Student: The target is an MmcQ/YjbR family DNA-binding protein from Actinomycetes: MAFPSTQERLSHGEPAWFVGGKRMFLMFADHHHDDRVAFWAAAEDGVQRHLLEDQPAAFFLPPYVGARGWIGVWLDRPGVDWDRVELLVDEAWRWIAGPRLVKAHDTQR

The starting minibinder is: MRERYLRAGELVAELRAAVRAQITDPQLLADFDNYFDGQEEFLARFAANPEKAGPFSRPEVVLREAVDYALDVLARLARQ

Computed backbone of the complex, before any changes:
Amino acid sequence: MAFPSTQERLSHGEPAWFVGGKRMFLMFADHHHDDRVAFWAAAEDGVQRHLLEDQPAAFFLPPYVGARGWIGVWLDRPGVDWDRVELLVDEAWRWIAGPRLVKAHDTQR
Amino acid sequence: MRERYLRAGELVAELRAAVRAQITDPQLLADFDNYFDGQEEFLARFAANPEKAGPFSRPEVVLREAVDYALDVLARLARQ
Repeated sequence: MAFPSTQERLSHGEPAWFVGGKRMFLMFADHHHDDRVAFWAAAEDGVQRHLLEDQPAAFFLPPYVGARGWIGVWLDRPGVDWDRVELLVDEAWRWIAGPRLVKAHDTQR
Repeated sequence: MRERYLRAGELVAELRAAVRAQITDPQLLADFDNYFDGQEEFLARFAANPEKAGPFSRPEVVLREAVDYALDVLARLARQ
């Protein structure tokens, strides 16, 4: 799925995705500061707490950005729910992109 | 709780300024600024609405993560 106003570039050597070239919403972390292969994703207020309480085997607090509500998604364990991962990526973009870009995106679909 | 978010924001800004002055690589500077923009924006937002912050988002933890990040940047610079 292509997101409008989205750019991919390296951040500290890892692939990362930005809205408007400035606001990161997703990073792929391959053993970045730990032993995990994971996405770190921006999340709307309350979502991080819900996911960590509900599914602690699938989610974790990422370093450096966990306190501002980002969620880590474990990718190198058995039973990864890839439909859930795709949804979380879409929600991260929507949260960071804001209502104007989201509305424009949704009306053109 | 508002004062603690505001004070953390002040300390994060001071930390940012001190470390930023030592960065000459444009790519590292862009990554550094992107990170600290996020930390400062978060602290400012929740100074206005501290009741909306999650249990993992205390201002002291946001500050500690910024310190940890800044120390990793300084360690990288020291190896050059």

Tutor: All structures and effects here are a model's predictions, plausible but unverified by measurement.

Student: What does the first step, F46M/K52R/V61D, do to the binder?

Tutor: Predicted affinity falls sharply. Binder F46 and K52 only graze target D45, while V61 rests against target A67. The variant has no reliable pose, so its contacts are unknown. The starting design remains the reference, our best so far.

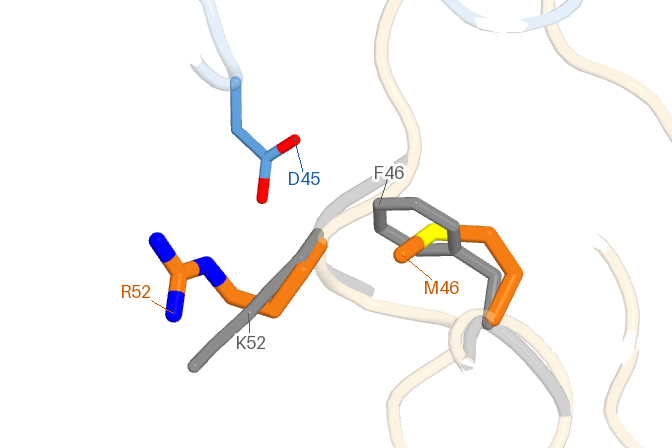
K52R and F46M near target D45, overlaid on the reference pose, with old side chains gray, new ones orange and target residues blue. Each close-up shows one of several predicted models, with close polar atoms joined by dashes; the text follows the consensus of the predictions, so the two can differ.

Student: And G38K/Q39A/F56V?

Tutor: That is expected to hurt badly. In binder helix 2, Q39 and the G38 backbone hydrogen-bond to target R68, while loop residue F56 lies against target L52 and L61. No dependable pose emerges; lysine may repel the arginine, and the smaller replacements may lose contact.

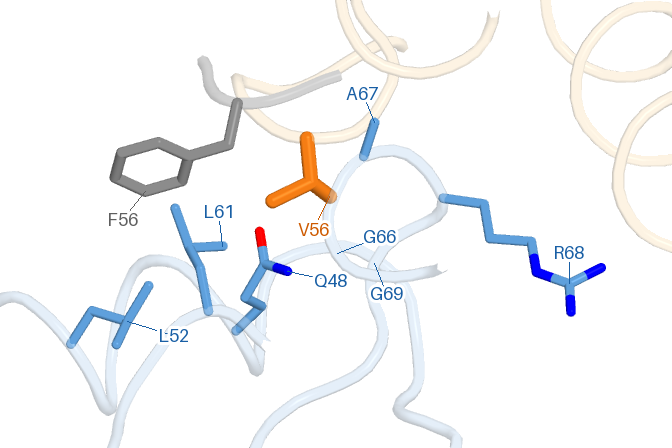
F56V overlaid near target L52 and L61.

Student: How about R45W/R76S?

Tutor: The predicted effect is strongly negative. Binder R45 forms a salt bridge with target D45, which tryptophan cannot do, while R76 just brushes target H12. Losing that bridge may matter, though the variant's placement is uncertain.

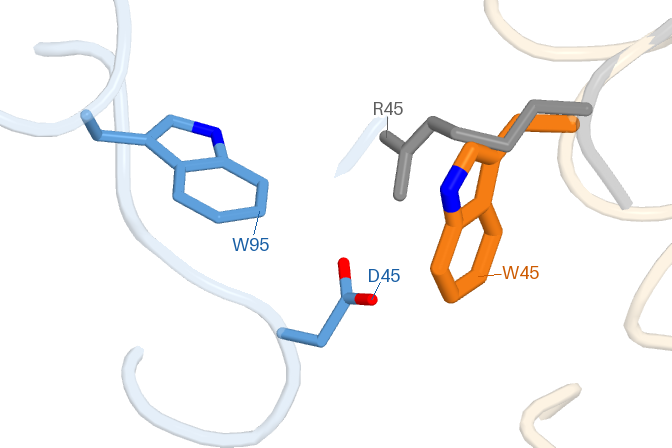
R45W overlaid near target D45 and W95.

Student: What about E65D/D68A/Y69E?

Tutor: It is far inferior by the score. All three original residues, on binder helix 3, lean on target Y64. E65 also hydrogen-bonds to the backbone of target G66 and A67, and Y69 to target H12. Shrinking them together might weaken this patch, but no trustworthy pose shows it.

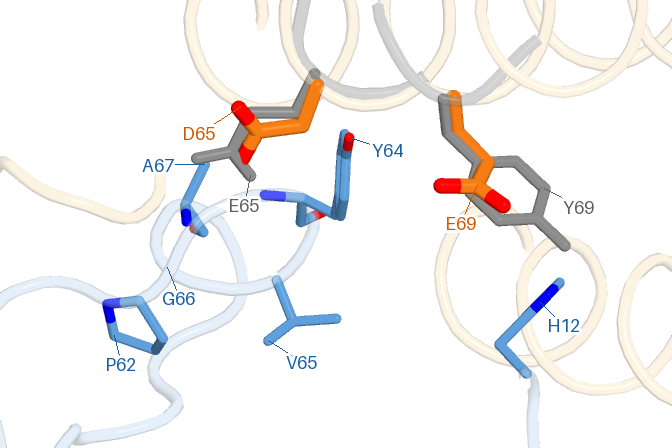
E65D and Y69E overlaid near target H12 and Y64.

Student: And F42R/P55E/E65D?

Tutor: These are predicted to be highly deleterious, with no settled pose. Binder F42 lies against target R68, and P55 against target R49. An aromatic ring suits an arginine neighbor, whereas another arginine could repel it.

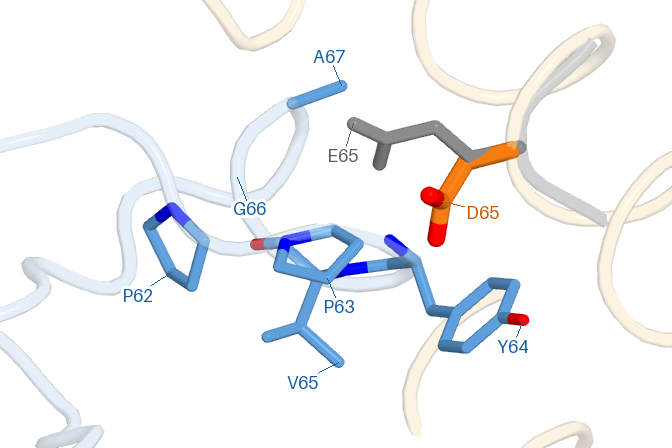
E65D overlaid near target Y64, G66 and A67.

Student: What happens with Q27R/F46W/E65D?

Tutor: Predicted affinity drops steeply. Binder Q27 and F46 hardly reach target L10 and D45, respectively, and E65 holds the target's G66–A67 backbone. With the variant's pose unresolved, the contacts don't explain the loss.

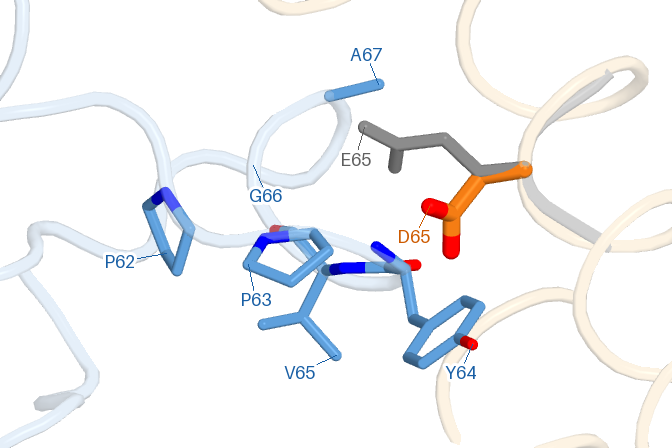
E65D overlaid beside target residues P62 through A67.

Student: And L28F/F56Y/E65I?

Tutor: This is expected to hurt, and the model cannot place it reliably. Binder L28 only skims target H12, and tyrosine keeps a ring at 56. Isoleucine, however, cannot make E65's side-chain hydrogen bonds, a possible cause.

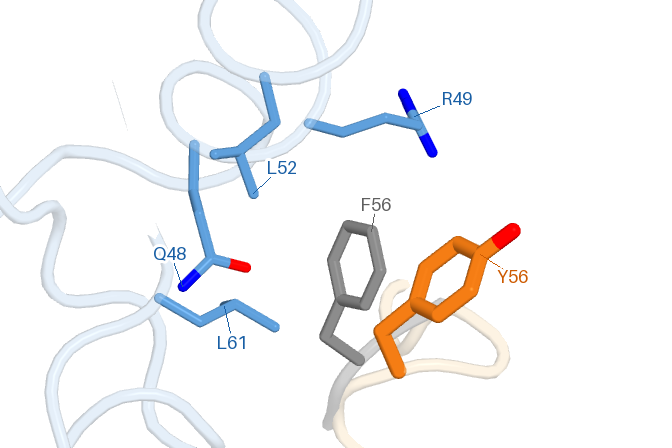
F56Y overlaid near target L52 and L61.

Student: What about L28M/D31L/V61L?

Tutor: The predicted effect is very negative. Binder D31 touches target S11 and hydrogen-bonds to the target's H12 backbone, a role leucine's side chain cannot fill. The other replacements stay hydrophobic, but without a credible pose, blame remains open.

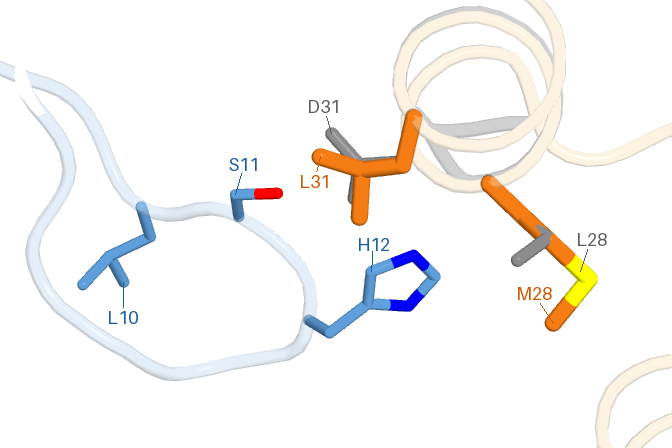
D31L and L28M overlaid near target S11 and H12.

Student: How does E65F/Y69N/D72E fare?

Tutor: It is inferior by the score. Binder D72 hydrogen-bonds to target Y64, which E65 and Y69 also touch. Phenylalanine at 65 probably forfeits the bonds to the target backbone, though the new arrangement is undetermined.

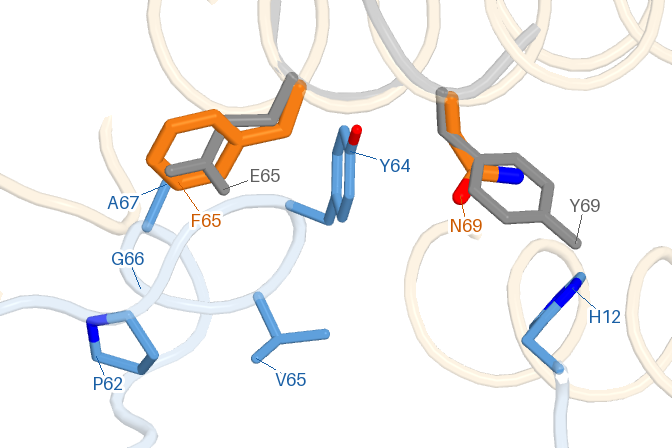
E65F and Y69N overlaid near target H12, Y64 and G66.

Student: And G38A/E65K/D72E?

Tutor: That is expected to hurt greatly, again leaving no firm pose. Lysine cannot accept hydrogen bonds as binder E65 can, and alanine adds bulk where G38 meets target R68. Either could contribute.

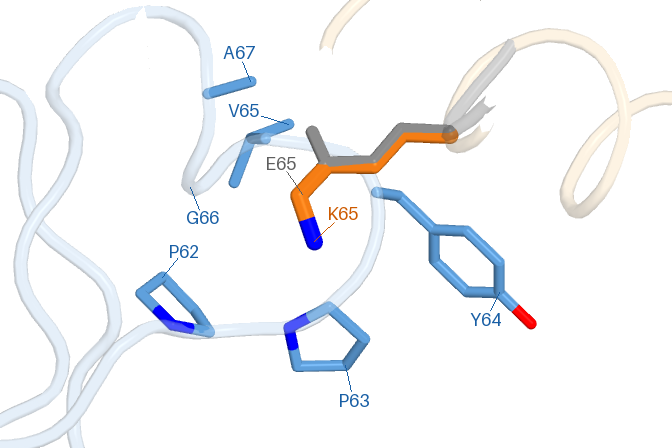
E65K overlaid near target G66 and A67.

Student: What does N34D/F56Y do?

Tutor: Predicted affinity rises, making this the new reference. Binder N34 hydrogen-bonds to the backbone of target K22; D34 instead bonds to that of target M24 and nestles against target K22 and R23, whose positive charges may suit it. Binder Y56 keeps the contacts with target L52 and L61. Elsewhere, binder Q27 reaches target R9, while D31 leaves target S11 and H12. Neither replacement is tested alone.

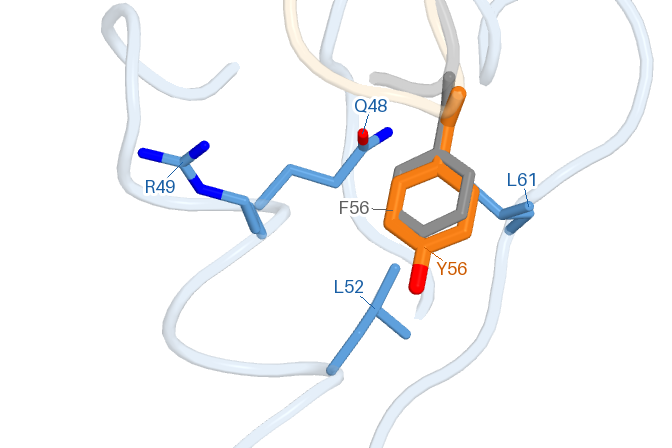
F56Y beside target L52 and L61.

Student: And Q22L/Y35I/E65D on that reference?

Tutor: They are predicted to be deleterious. Binder position 22, in helix 1, makes no lasting target contact either way. Binder Y35 touches target Y64 and V65 and bonds to the Y64 backbone; I35 meets target H12 instead. Binder D65 keeps its backbone bonds but packs only on target Y64. Binder D31 moves from target R9 to H12, and D34 trades target R23 for a salt bridge with R9. These mixed changes identify no clear cause.

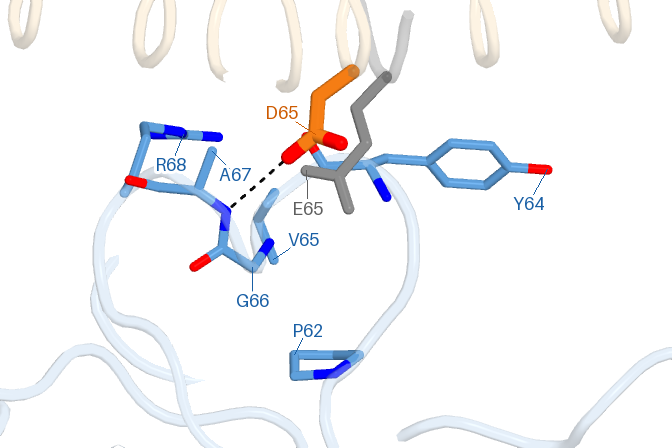
E65D beside target Y64, G66 and A67.

Student: What about F46K/V61D/E65D?

Tutor: This is expected to help and becomes the reference. Binder F46 merely rests on target D45, whereas K46 forms a salt bridge, a plausible source of the gain. Binder D61 largely withdraws from target A67, while D65 retains the bonds to the target's G66–A67 backbone. So V61D and E65D, seen earlier in losing combinations, can be accommodated.

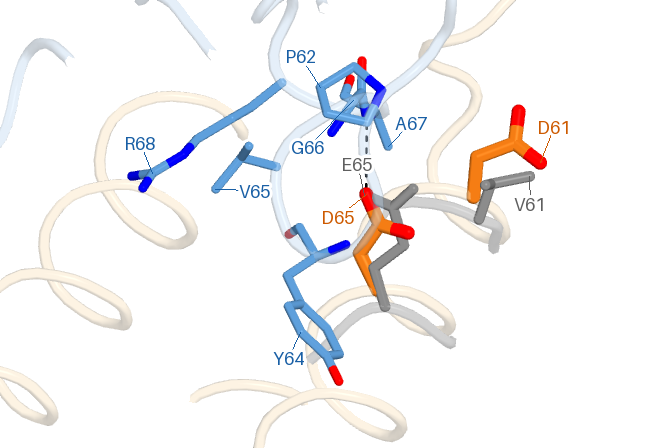
E65D and V61D near target G66 and A67.

Student: And F42Y/Y56F/D68P?

Tutor: Predicted affinity falls. The binder's rings at 42 and 56 keep their partners, but P68 has little of D68's contact with target Y64. Binder D65 stops packing on target A67, although D72 gains a hydrogen bond to target Y64. Proline may distort helix 3.

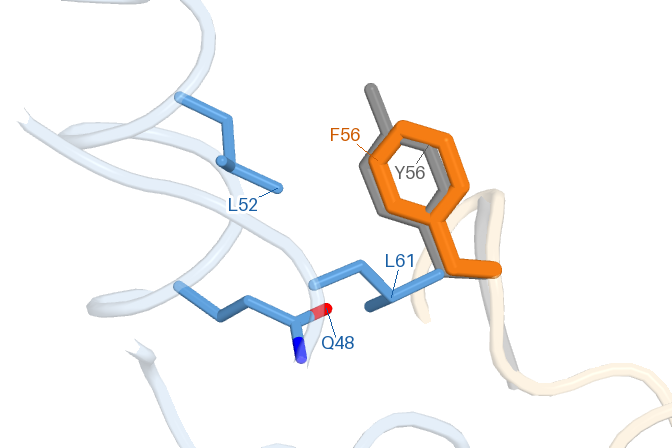
Y56F beside target Q48, L52 and L61.

Student: How about F32L/Y35I/Y69S?

Tutor: It is superior by the score and is carried forward. Binder position 32 has no persistent target contact before or after. I35 exchanges Y35's contacts with target Y64, V65 and R68 for target H12, while binder S69 still touches target Y64. Binder D31 regains target H12, and D34 takes over its salt bridge with target R9; Q27 and D34 release target R9 and K22, respectively. Y35I accompanies a similar shift in an earlier losing step, so the benefit may depend on its companions.

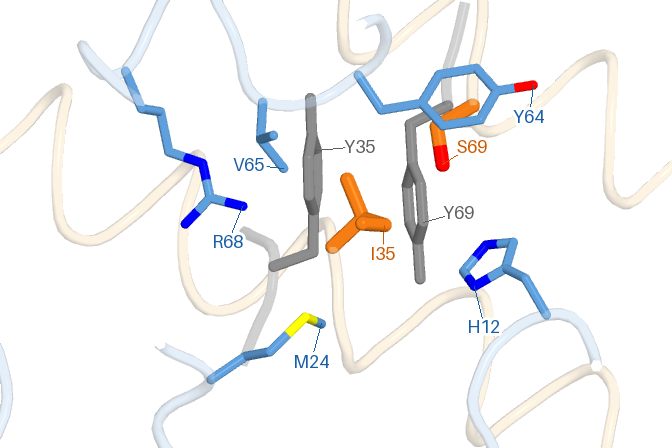
Y35I and Y69S near target H12 and Y64.

Student: And D34R/D37Q/D65G?

Tutor: The predicted effect is heavily negative, and the pose is unclear. Binder D34 pairs with target R9, hydrogen-bonds to target S11 and touches target F18 and M24; arginine would bring like charges together. Binder D37 scarcely meets target K22, but glycine at 65 removes a hydrogen-bonding side chain and may loosen the helix.

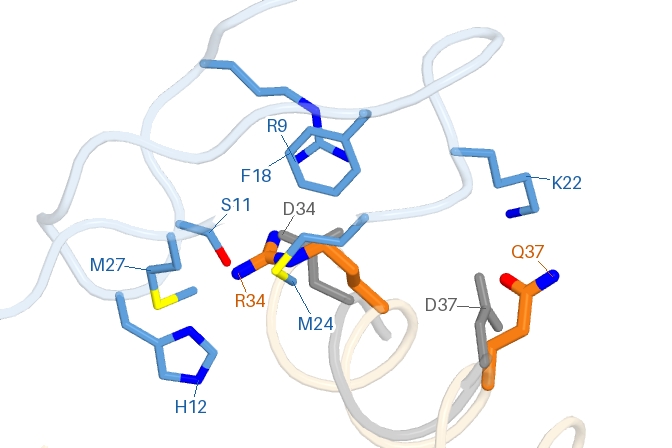
D34R and D37Q overlaid near target R9, S11 and K22.

Student: What about D34E/Y56I/D61S?

Tutor: Predicted affinity plunges, with no convincing pose. Glutamate may be too long for binder D34's site by target R9, and isoleucine may cover target L52 and L61 less well than a ring. Binder D61 has little contact to lose.

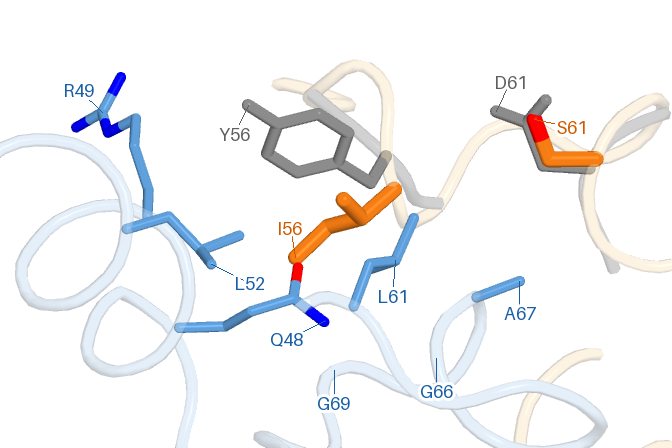
Y56I and D61S overlaid near target L52, L61 and A67.

Student: And G38Y/R45L/R76W?

Tutor: That is predicted to be severely deleterious. Binder G38 now only grazes target R68, R45 target D45 and W95, and R76 target H12. Tyrosine might crowd the interface, but these faint contacts and an unresolved pose explain little.

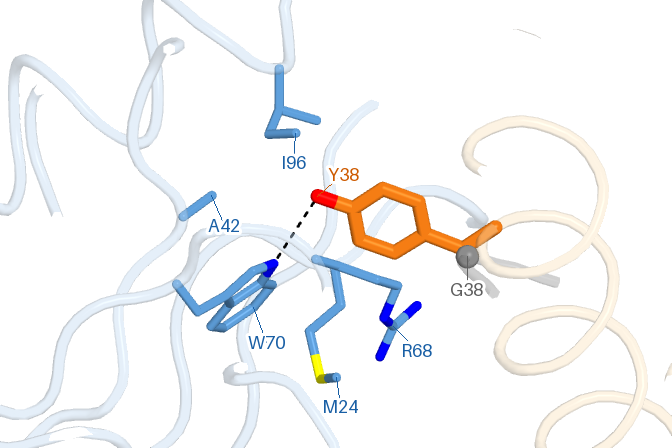
G38Y near target M24, R68 and W70.

Student: Which design comes out best?

Tutor: The one combining N34D/F56Y, F46K/V61D/E65D and F32L/Y35I/Y69S. Its modelled interface is confident, and its predicted affinity is far above the start's: MRERYLRAGELVAELRAAVRAQITDPQLLADLDDIFDGQEEFLARKAANPEKAGPYSRPEDVLRDAVDSALDVLARLARQ

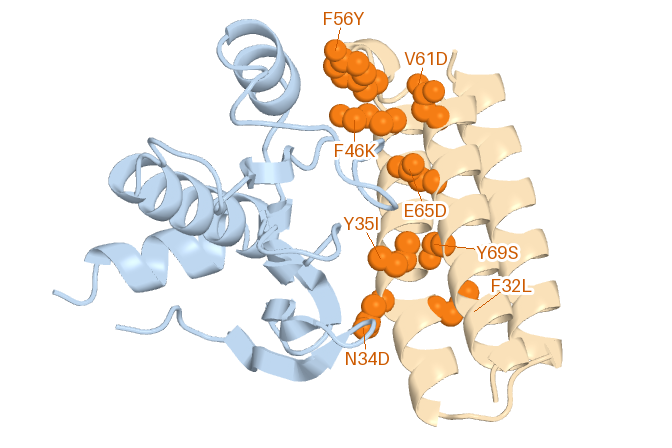
The final complex, target pale blue and binder pale orange, with side chains that differ from the start as orange spheres.

Student: What does this target want from a binder?

Tutor: Replacements come in groups, so individual preferences are inferences. Along binder helix 2, the predictions favor complementary charges: D34 with target R9, E41 with target R23, and K46 with target D45. Binder D31 and I35 engage target H12, while Q39 and aromatic F42 hold target R68.

In the binder's loop, they favor a ring at 56 against target L52 and L61, with P55 on target R49 and S57 bonding to the target's A67 backbone. In helix 3, they favor an acidic residue at 65 for the target's G66–A67 backbone, with V62 against target A67, and D68, S69 and D72 around target Y64.

They argue against anything larger than glycine at binder position 38, arginine or glutamate at 34, arginine at 42, valine or isoleucine at 56, a nonacidic residue at 65, and proline at 68, all of which appear only in combinations expected to hurt.